Interviewer: The target is a RimI-like acetylase from Granulicella: MIDCVLRGYLKGDLEAMFRLDEVCFASQFRFTREMMRHSAEASVARVVVAEKDKELVGFCIAHVEQENMGYVVTLDVDPSYRRNGVARLLMKCLEAECRDAGCLSMWLHAYTENSAAIRFYERMGYRFLHIDEDFYGEGSDARVYIRALNPA

The starting minibinder has 94 residues: SYLEKLEKLLFEYFDEFHEPKPSLEILKKIIEEMKKVVEKLNPEEKKVQEKLVKELEDLFEKYAKDPDDSVVIFQINSLLQKIRMHIAKFENAN

Predicted structure:
Amino acid sequence: MIDCVLRGYLKGDLEAMFRLDEVCFASQFRFTREMMRHSAEASVARVVVAEKDKELVGFCIAHVEQENMGYVVTLDVDPSYRRNGVARLLMKCLEAECRDAGCLSMWLHAYTENSAAIRFYERMGYRFLHIDEDFYGEGSDARVYIRALNPA
Amino acid sequence: SYLEKLEKLLFEYFDEFHEPKPSLEILKKIIEEMKKVVEKLNPEEKKVQEKLVKELEDLFEKYAKDPDDSVVIFQINSLLQKIRMHIAKFENAN
Repeated sequence: MIDCVLRGYLKGDLEAMFRLDEVCFASQFRFTREMMRHSAEASVARVVVAEKDKELVGFCIAHVEQENMGYVVTLDVDPSYRRNGVARLLMKCLEAECRDAGCLSMWLHAYTENSAAIRFYERMGYRFLHIDEDFYGEGSDARVYIRALNPA
Repeated sequence: SYLEKLEKLLFEYFDEFHEPKPSLEILKKIIEEMKKVVEKLNPEEKKVQEKLVKELEDLFEKYAKDPDDSVVIFQINSLLQKIRMHIAKFENAN
């Protein structure tokens, strides 16, 4: 069992978040620094950071959208920590924050060839809706997933 | 860069939402700006983005006629997330 602390976003986290995104994703899937900053600092953003030994080891961002929906912008976990339950803790906290903000459901995109992410979201109770063709660029499709949030 | 205005409109669209419904005004501006961006892309990328513009225009018209259609709203937001991802790819290619 990993011993990490979950906390909210701090502006000082931005560089570490950008660097982790570079480690987690190939260049065609990455956010620019500006897109990362805007995503984390938007008024509708909910951000959860996982920290171990004063080091950022994971984070996730959601945006509260219209129709009481929470969109999972990204979920990043340091490859060295992936089988330690960090992603599950991040998502549970993110879902709770979105529920508290009035969201009735969460939805997201996952790259069709990222089988680990697909298995993770399905184990978390996300349900497949459809394929969004070319979501990550020509030939790079996404699966669209949704999960109803239970009332608090 | 030639993407800056479009990026700002997308940020405005998503950041503005403490409102229950998408803004028709911002969506229209996004469509108009996408058309300008499309003309600056290489032919292969232009073809792809022209298709997305047509999809967004169709969804915009459906939404304008029935603003309570939650399926159309979801489709708009899904398409805008795709456009955001494509813009990030164009930025990284520079």

Where do they meet?

Designer: Nothing here is measured in a lab; both structures and outcomes are computed. Binder helix 1 lies near target H38, A42 and S43. Helix 4 runs past the target's E65 to E67 stretch, the strand residue W107, a loop spanning D132 to G137, and the helical M35.

Interviewer: The first round changes the binder by F11->Y + D15->Y. F11 rests on target H38, while D15 touches A42 and hydrogen-bonds to S43. Does this weaken or strengthen the association?

Designer: Neither, by prediction, so the starting design remains the parent sequence. Y11 has no lasting partner, while Y15 reaches target A42, V44 and H63. Loss and gain may cancel.

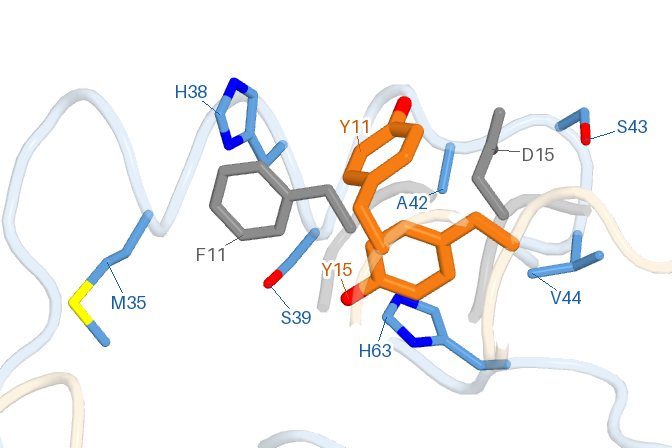
F11->Y + D15->Y near target H38, A42 and V44, with old side chains gray, new ones orange and target residues blue. In every panel, a dashed line is a polar contact in that particular model; the description keeps to bonds found in a majority of the models.

Interviewer: In F14->H + M85->A, F14 only grazes target V44 and E65, and M85 lies against F29, F135 and Y136. Does this undermine what the parent sequence does well?

Designer: No, it builds on it with a large predicted gain, and both changes carry forward. H14 still only grazes V44, A85 keeps F135 and Y136, and binder E7 gains target M35 and H38. A smaller residue at 85 may let the helix settle, though neither change is isolated.

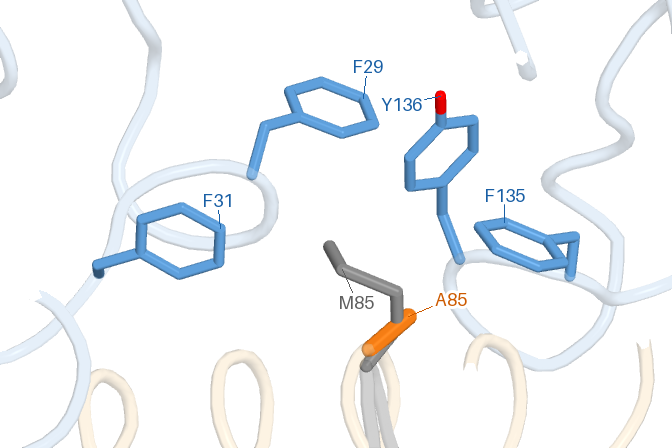
M85->A beside target F29, F135 and Y136.

Interviewer: What is expected of S78->N + I87->V? S78 touches target W107 and hydrogen-bonds to D132, and I87 meets M35.

Designer: Binding is likely much impaired. N78 adds a hydrogen bond to target H109, but the shorter V87 loses M35. The extra bond may not repay the lost nonpolar contact.

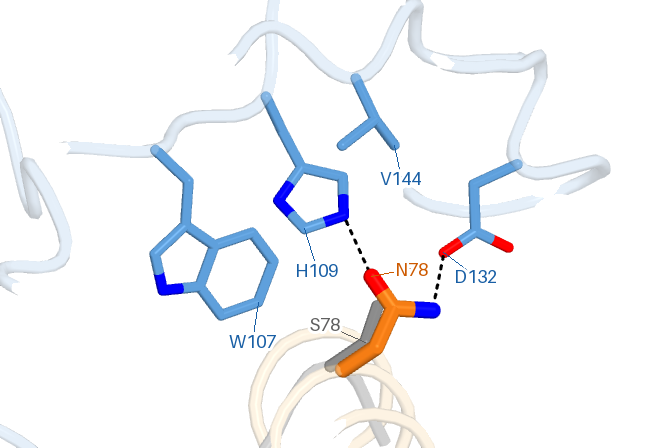
S78->N among target W107, H109 and D132.

Interviewer: Binder F17 leans on target Q66, and A88 on M35. Would F17->N + A88->Y improve, impair or maintain binding?

Designer: It is predicted to impair it badly. N17 lets go of Q66, while Y88 adds target F31. Losing the ring at 17 could hurt, as could crowding at 88.

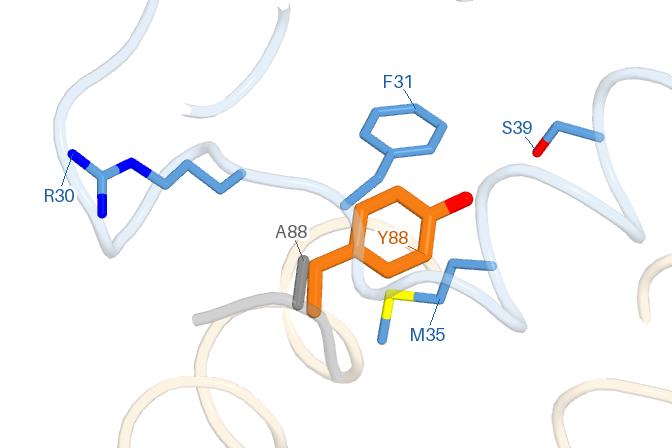
A88->Y next to target F31 and M35.

Interviewer: Take A88->I + K89->R, where A88 touches target M35 and K89 touches G137. Is the association weaker or stronger?

Designer: Weaker in the model. I88 adds target F31 and R89 keeps G137, but binder S78 loses its bond to target D132. Bulk at 88 may unseat helix 4.

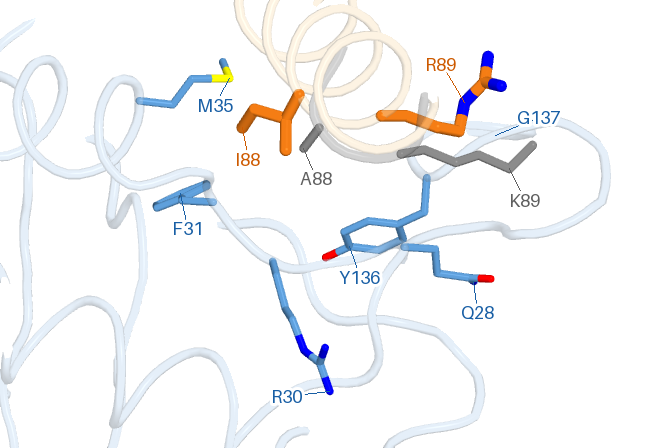
A88->I + K89->R near target F31, M35 and G137.

Interviewer: R84 lies along target M35 and hydrogen-bonds to its backbone and to S39, while A93 has no regular partner. Does R84->M + A93->K undermine the parent sequence?

Designer: Yes, predicted binding falls. M84 keeps the M35 contact and K93 finds nothing. Methionine cannot replace arginine's hydrogen bonds, which may explain the cost.

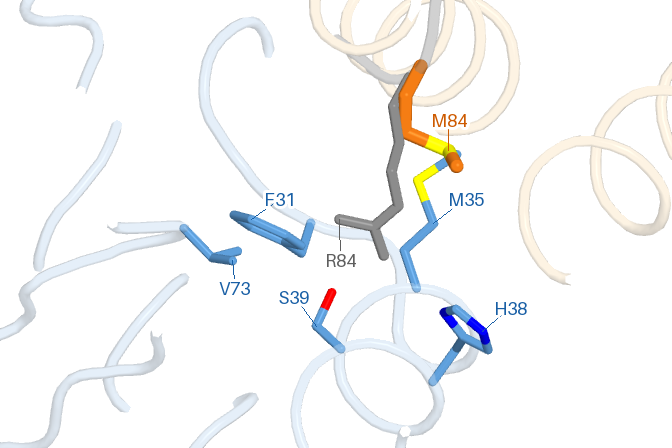
R84->M beside target M35 and S39.

Interviewer: What is the expectation for F11->W + H86->N? F11 now meets target H38, A42 and H63, while H86 touches G137 and bonds to the D134 backbone.

Designer: Likely improved, and this becomes the parent sequence. W11 covers target M35 and H38, and N86 bonds to the F135 backbone. Binder R84 trades its hydrogen bonds for contact with target F31. The broader ring or the new loop bond could be responsible.

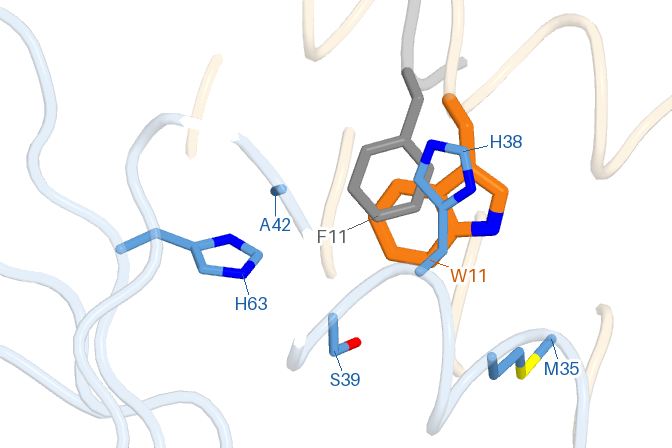
F11->W beside target M35 and H38.

Interviewer: F74 sits against target M69 and W107, and R84 against F31 and M35. Can you estimate the effect of F74->I + R84->E?

Designer: It likely impairs binding severely. The binder's placement becomes too uncertain to read contacts. Removing a ring from a hydrophobic patch and reversing a charge against an acidic target are both plausible causes.

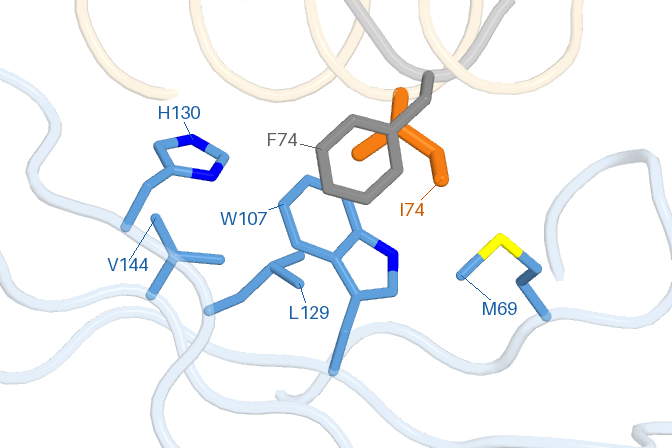
F74->I with target M69 and W107.

Interviewer: F17 touches target Q66 and bonds to it through its own backbone, and N86 bonds to the F135 backbone. Does F17->I + N86->G strengthen or weaken the association?

Designer: It weakens it greatly, by prediction. Neither new residue holds the target, and binder H14 loses target H63. Glycine has no side chain to bond with and may also loosen the helix.

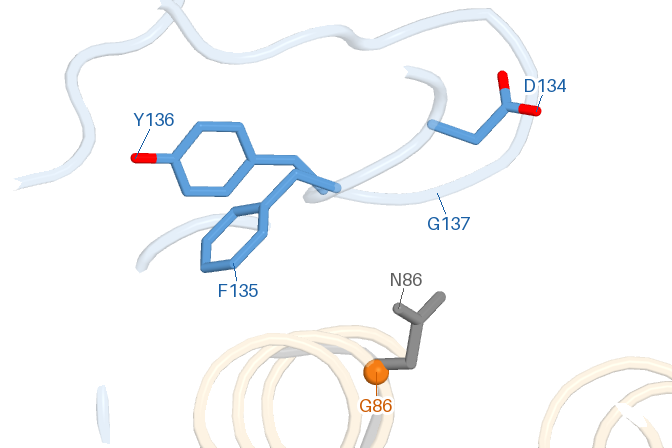
N86->G by the target loop from D134 to G137.

Interviewer: With F17 on target Q66 and A85 on F135, does F17->Q + A85->F undermine the existing fit?

Designer: Yes, the predicted loss is large. Q17 gives up Q66, F85 reaches target Q28, F29 and Y136, and the binder shifts. A ring at 85 may act as a wedge, though the loss at 17 could suffice.

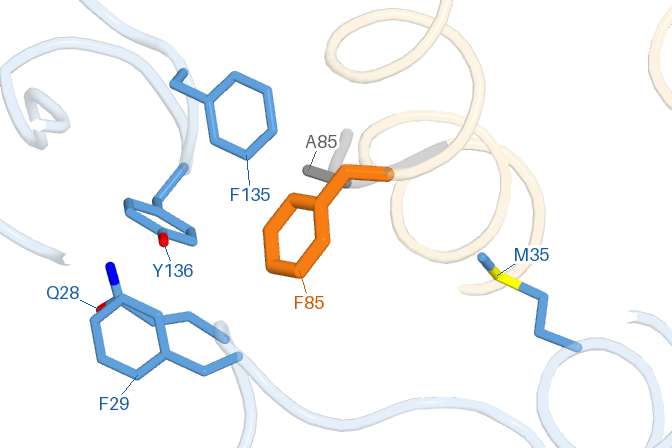
A85->F among target Q28, F29 and Y136.

Interviewer: W11 covers target M35 and H38, and H14 now touches and hydrogen-bonds to H63. How should W11->F + H14->F compare?

Designer: Binding is likely far poorer. F11 meets target H38 and A42, F14 turns to E65, and binder F17 loses target Q66. Helix 1 seems to sit differently, perhaps because phenylalanine cannot make the H63 bond.

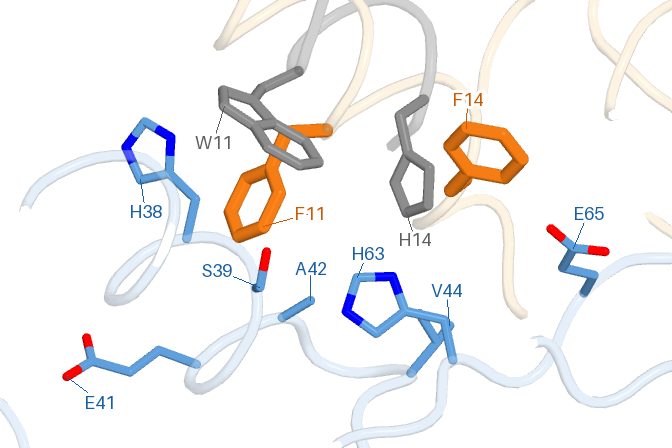
W11->F + H14->F near target H38, H63 and E65.

Interviewer: N77 touches target E65 and bonds to Q66, with W11 still over M35 and H38. Would W11->H + N77->R improve, impair or maintain binding?

Designer: It likely impairs it sharply. R77 forms salt bridges with target E65 and E67, and H11 touches E34, M35 and H38. The contacts look favorable and don't explain the result.

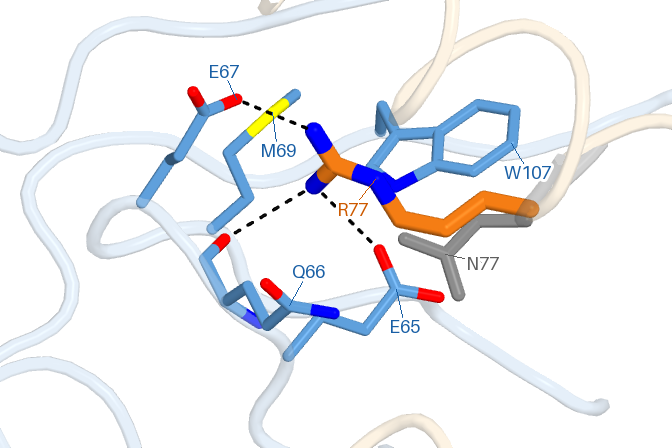
N77->R facing target E65, Q66 and E67.

Interviewer: In H14->M + H18->Y, H14 starts bonded to target H63, and H18 rests on E65. Weaker or stronger?

Designer: Neither, as modelled, and the parent sequence stays. M14 loses H63, while Y18 keeps E65 and adds target V44. The H63 bond appears dispensable here, possibly because tyrosine compensates.

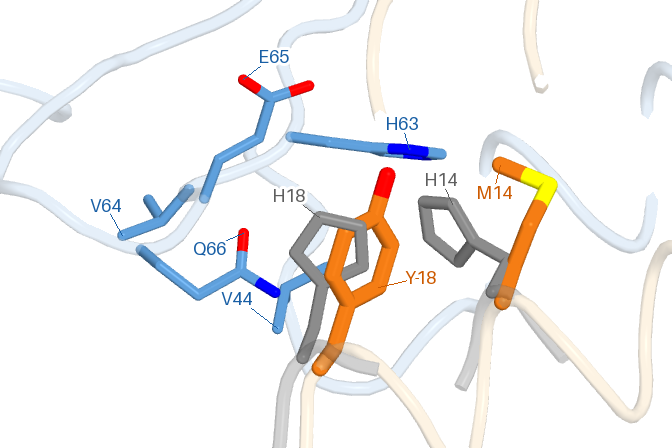
H14->M + H18->Y near target V44, H63 and E65.

Interviewer: Does W11->F + Q49->L undermine the parent sequence? W11 lies on target M35 and H38, and Q49, in helix 3, has no consistent partner.

Designer: Yes, heavily, the model suggests. F11 keeps both contacts and adds target S39, while L49 stays off the target. Binder H14 and F17 lose their bonds to target H63 and Q66, but which change disturbs them is unclear.

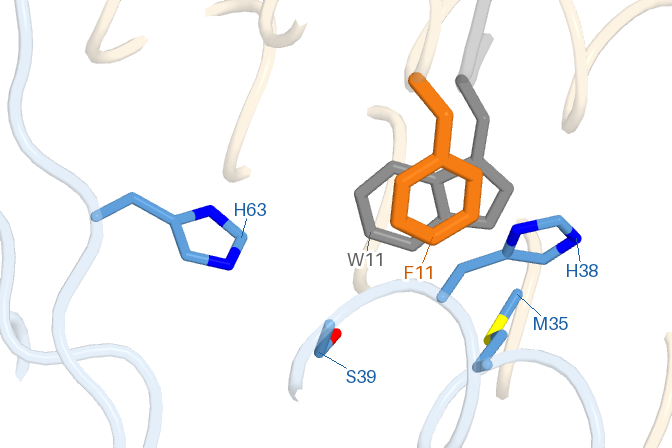
W11->F beside target M35, H38 and S39.

Interviewer: What is expected of W11->S + I73->N, given W11 on target M35 and H38, and I73 against Q66 and E67?

Designer: Likely much weaker binding. N73 adds a hydrogen bond to E67, but S11 merely brushes target A42, S43 and V44. Serine is probably too small to cover the tryptophan's patch.

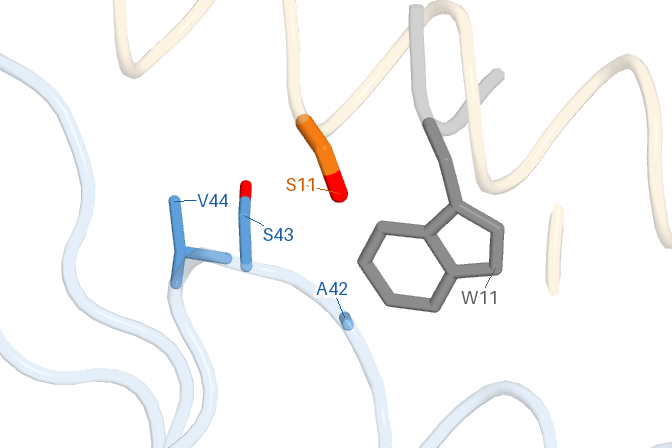
W11->S near target A42, S43 and V44, with the old binder overlaid on the new pose.

Interviewer: E7 touches target M35 and bonds to its backbone, and W11 spans M35 and H38. What is your estimate for E7->D + W11->Q?

Designer: It likely impairs binding a great deal. D7 bonds to H38 instead, and Q11 only skims target A42. Both leave M35, suggesting that its nonpolar side chain needs cover.

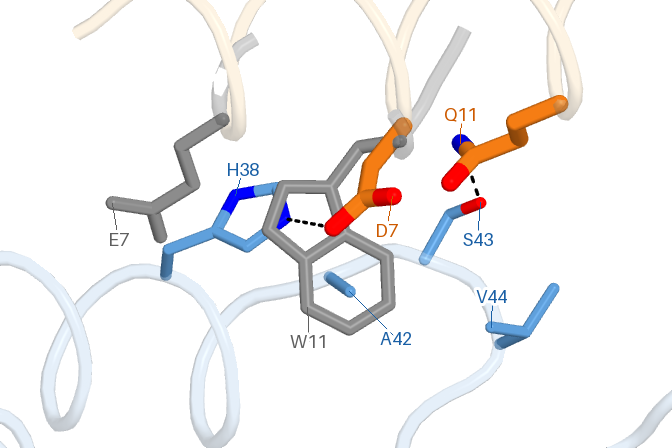
E7->D + W11->Q near target H38 and A42, with the old binder overlaid on the new pose.

Interviewer: F74 meets target M69 and W107, while S78 touches W107 and bonds to H109 and D132. Does F74->Y + S78->D weaken or strengthen the association?

Designer: It weakens it markedly in the prediction. Y74 keeps its contacts and bonds to target H130, but D78 puts a negative charge beside D132. Repulsion replacing a hydrogen bond is a likely cause.

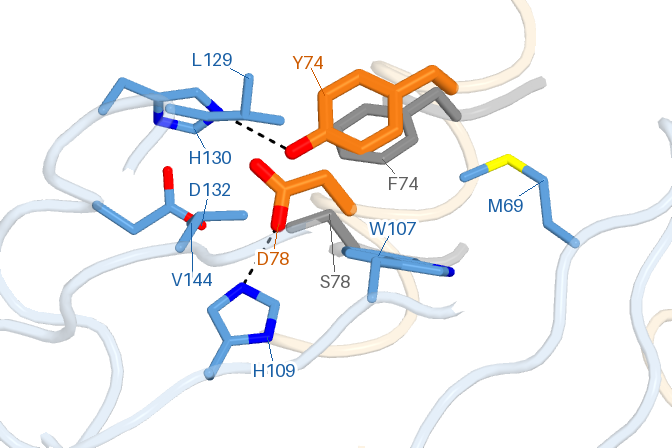
F74->Y + S78->D among target W107, H130 and D132.

Interviewer: W11 lies over target M35 and H38, and E91 against T32. Does W11->F + E91->I undermine that arrangement?

Designer: No, it builds on it. Predicted binding improves, and both changes are kept. F11 touches target E34, M35 and H38, I91 stays on T32, and binder E7 gains a bond to that threonine. Since W11->F fares poorly with other partners, isoleucine against T32's methyl group may be what helps, though it is never tested alone.

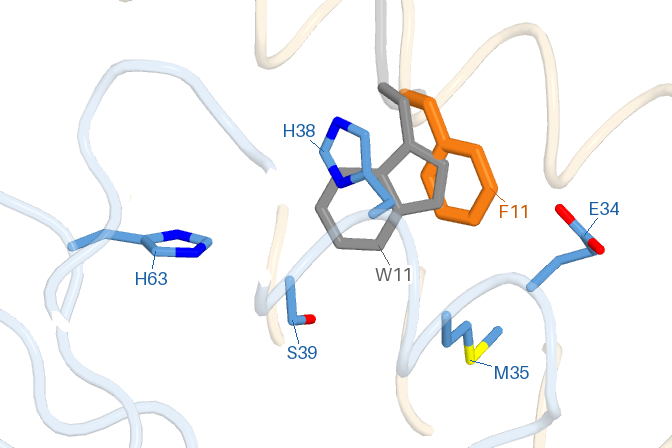
W11->F beside target E34, M35 and H38.

Interviewer: Which design comes out best overall?

Designer: That one, predicted to bind far better than the start. It carries F14->H + M85->A + H86->N + E91->I, with position 11 back at phenylalanine.

Its sequence is: SYLEKLEKLLFEYHDEFHEPKPSLEILKKIIEEMKKVVEKLNPEEKKVQEKLVKELEDLFEKYAKDPDDSVVIFQINSLLQKIRANIAKFINAN

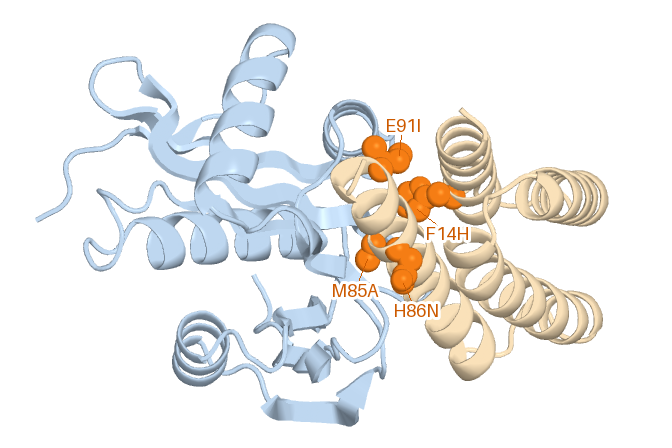
The final complex, with the target pale blue, the binder pale orange and side chains that differ from the start as orange spheres.

Interviewer: So what does this target want from a binder?

Designer: The predictions favor nonpolar cover around target M35 and H38, from phenylalanine or tryptophan at binder position 11, supported by I87 and the long stem of R84. They favor binder F17 against target Q66, F74 against M69 and W107, and I91 against T32. Small residues suit binder positions 85 and 88.

The favored polar pairings are binder H14 with target H63, N77 with Q66, S78 with H109 and D132, K82 with D132, and N86 with the F135 backbone.

Changes come in pairs, so individual preferences remain inferences. Still, the predictions argue against small or polar replacements at binder position 11, losing the ring at 17 or 74, bulk at 85 or 88, and an acid at 78 or 84. Extra hydrogen bonds or salt bridges alone don't guarantee better predicted binding.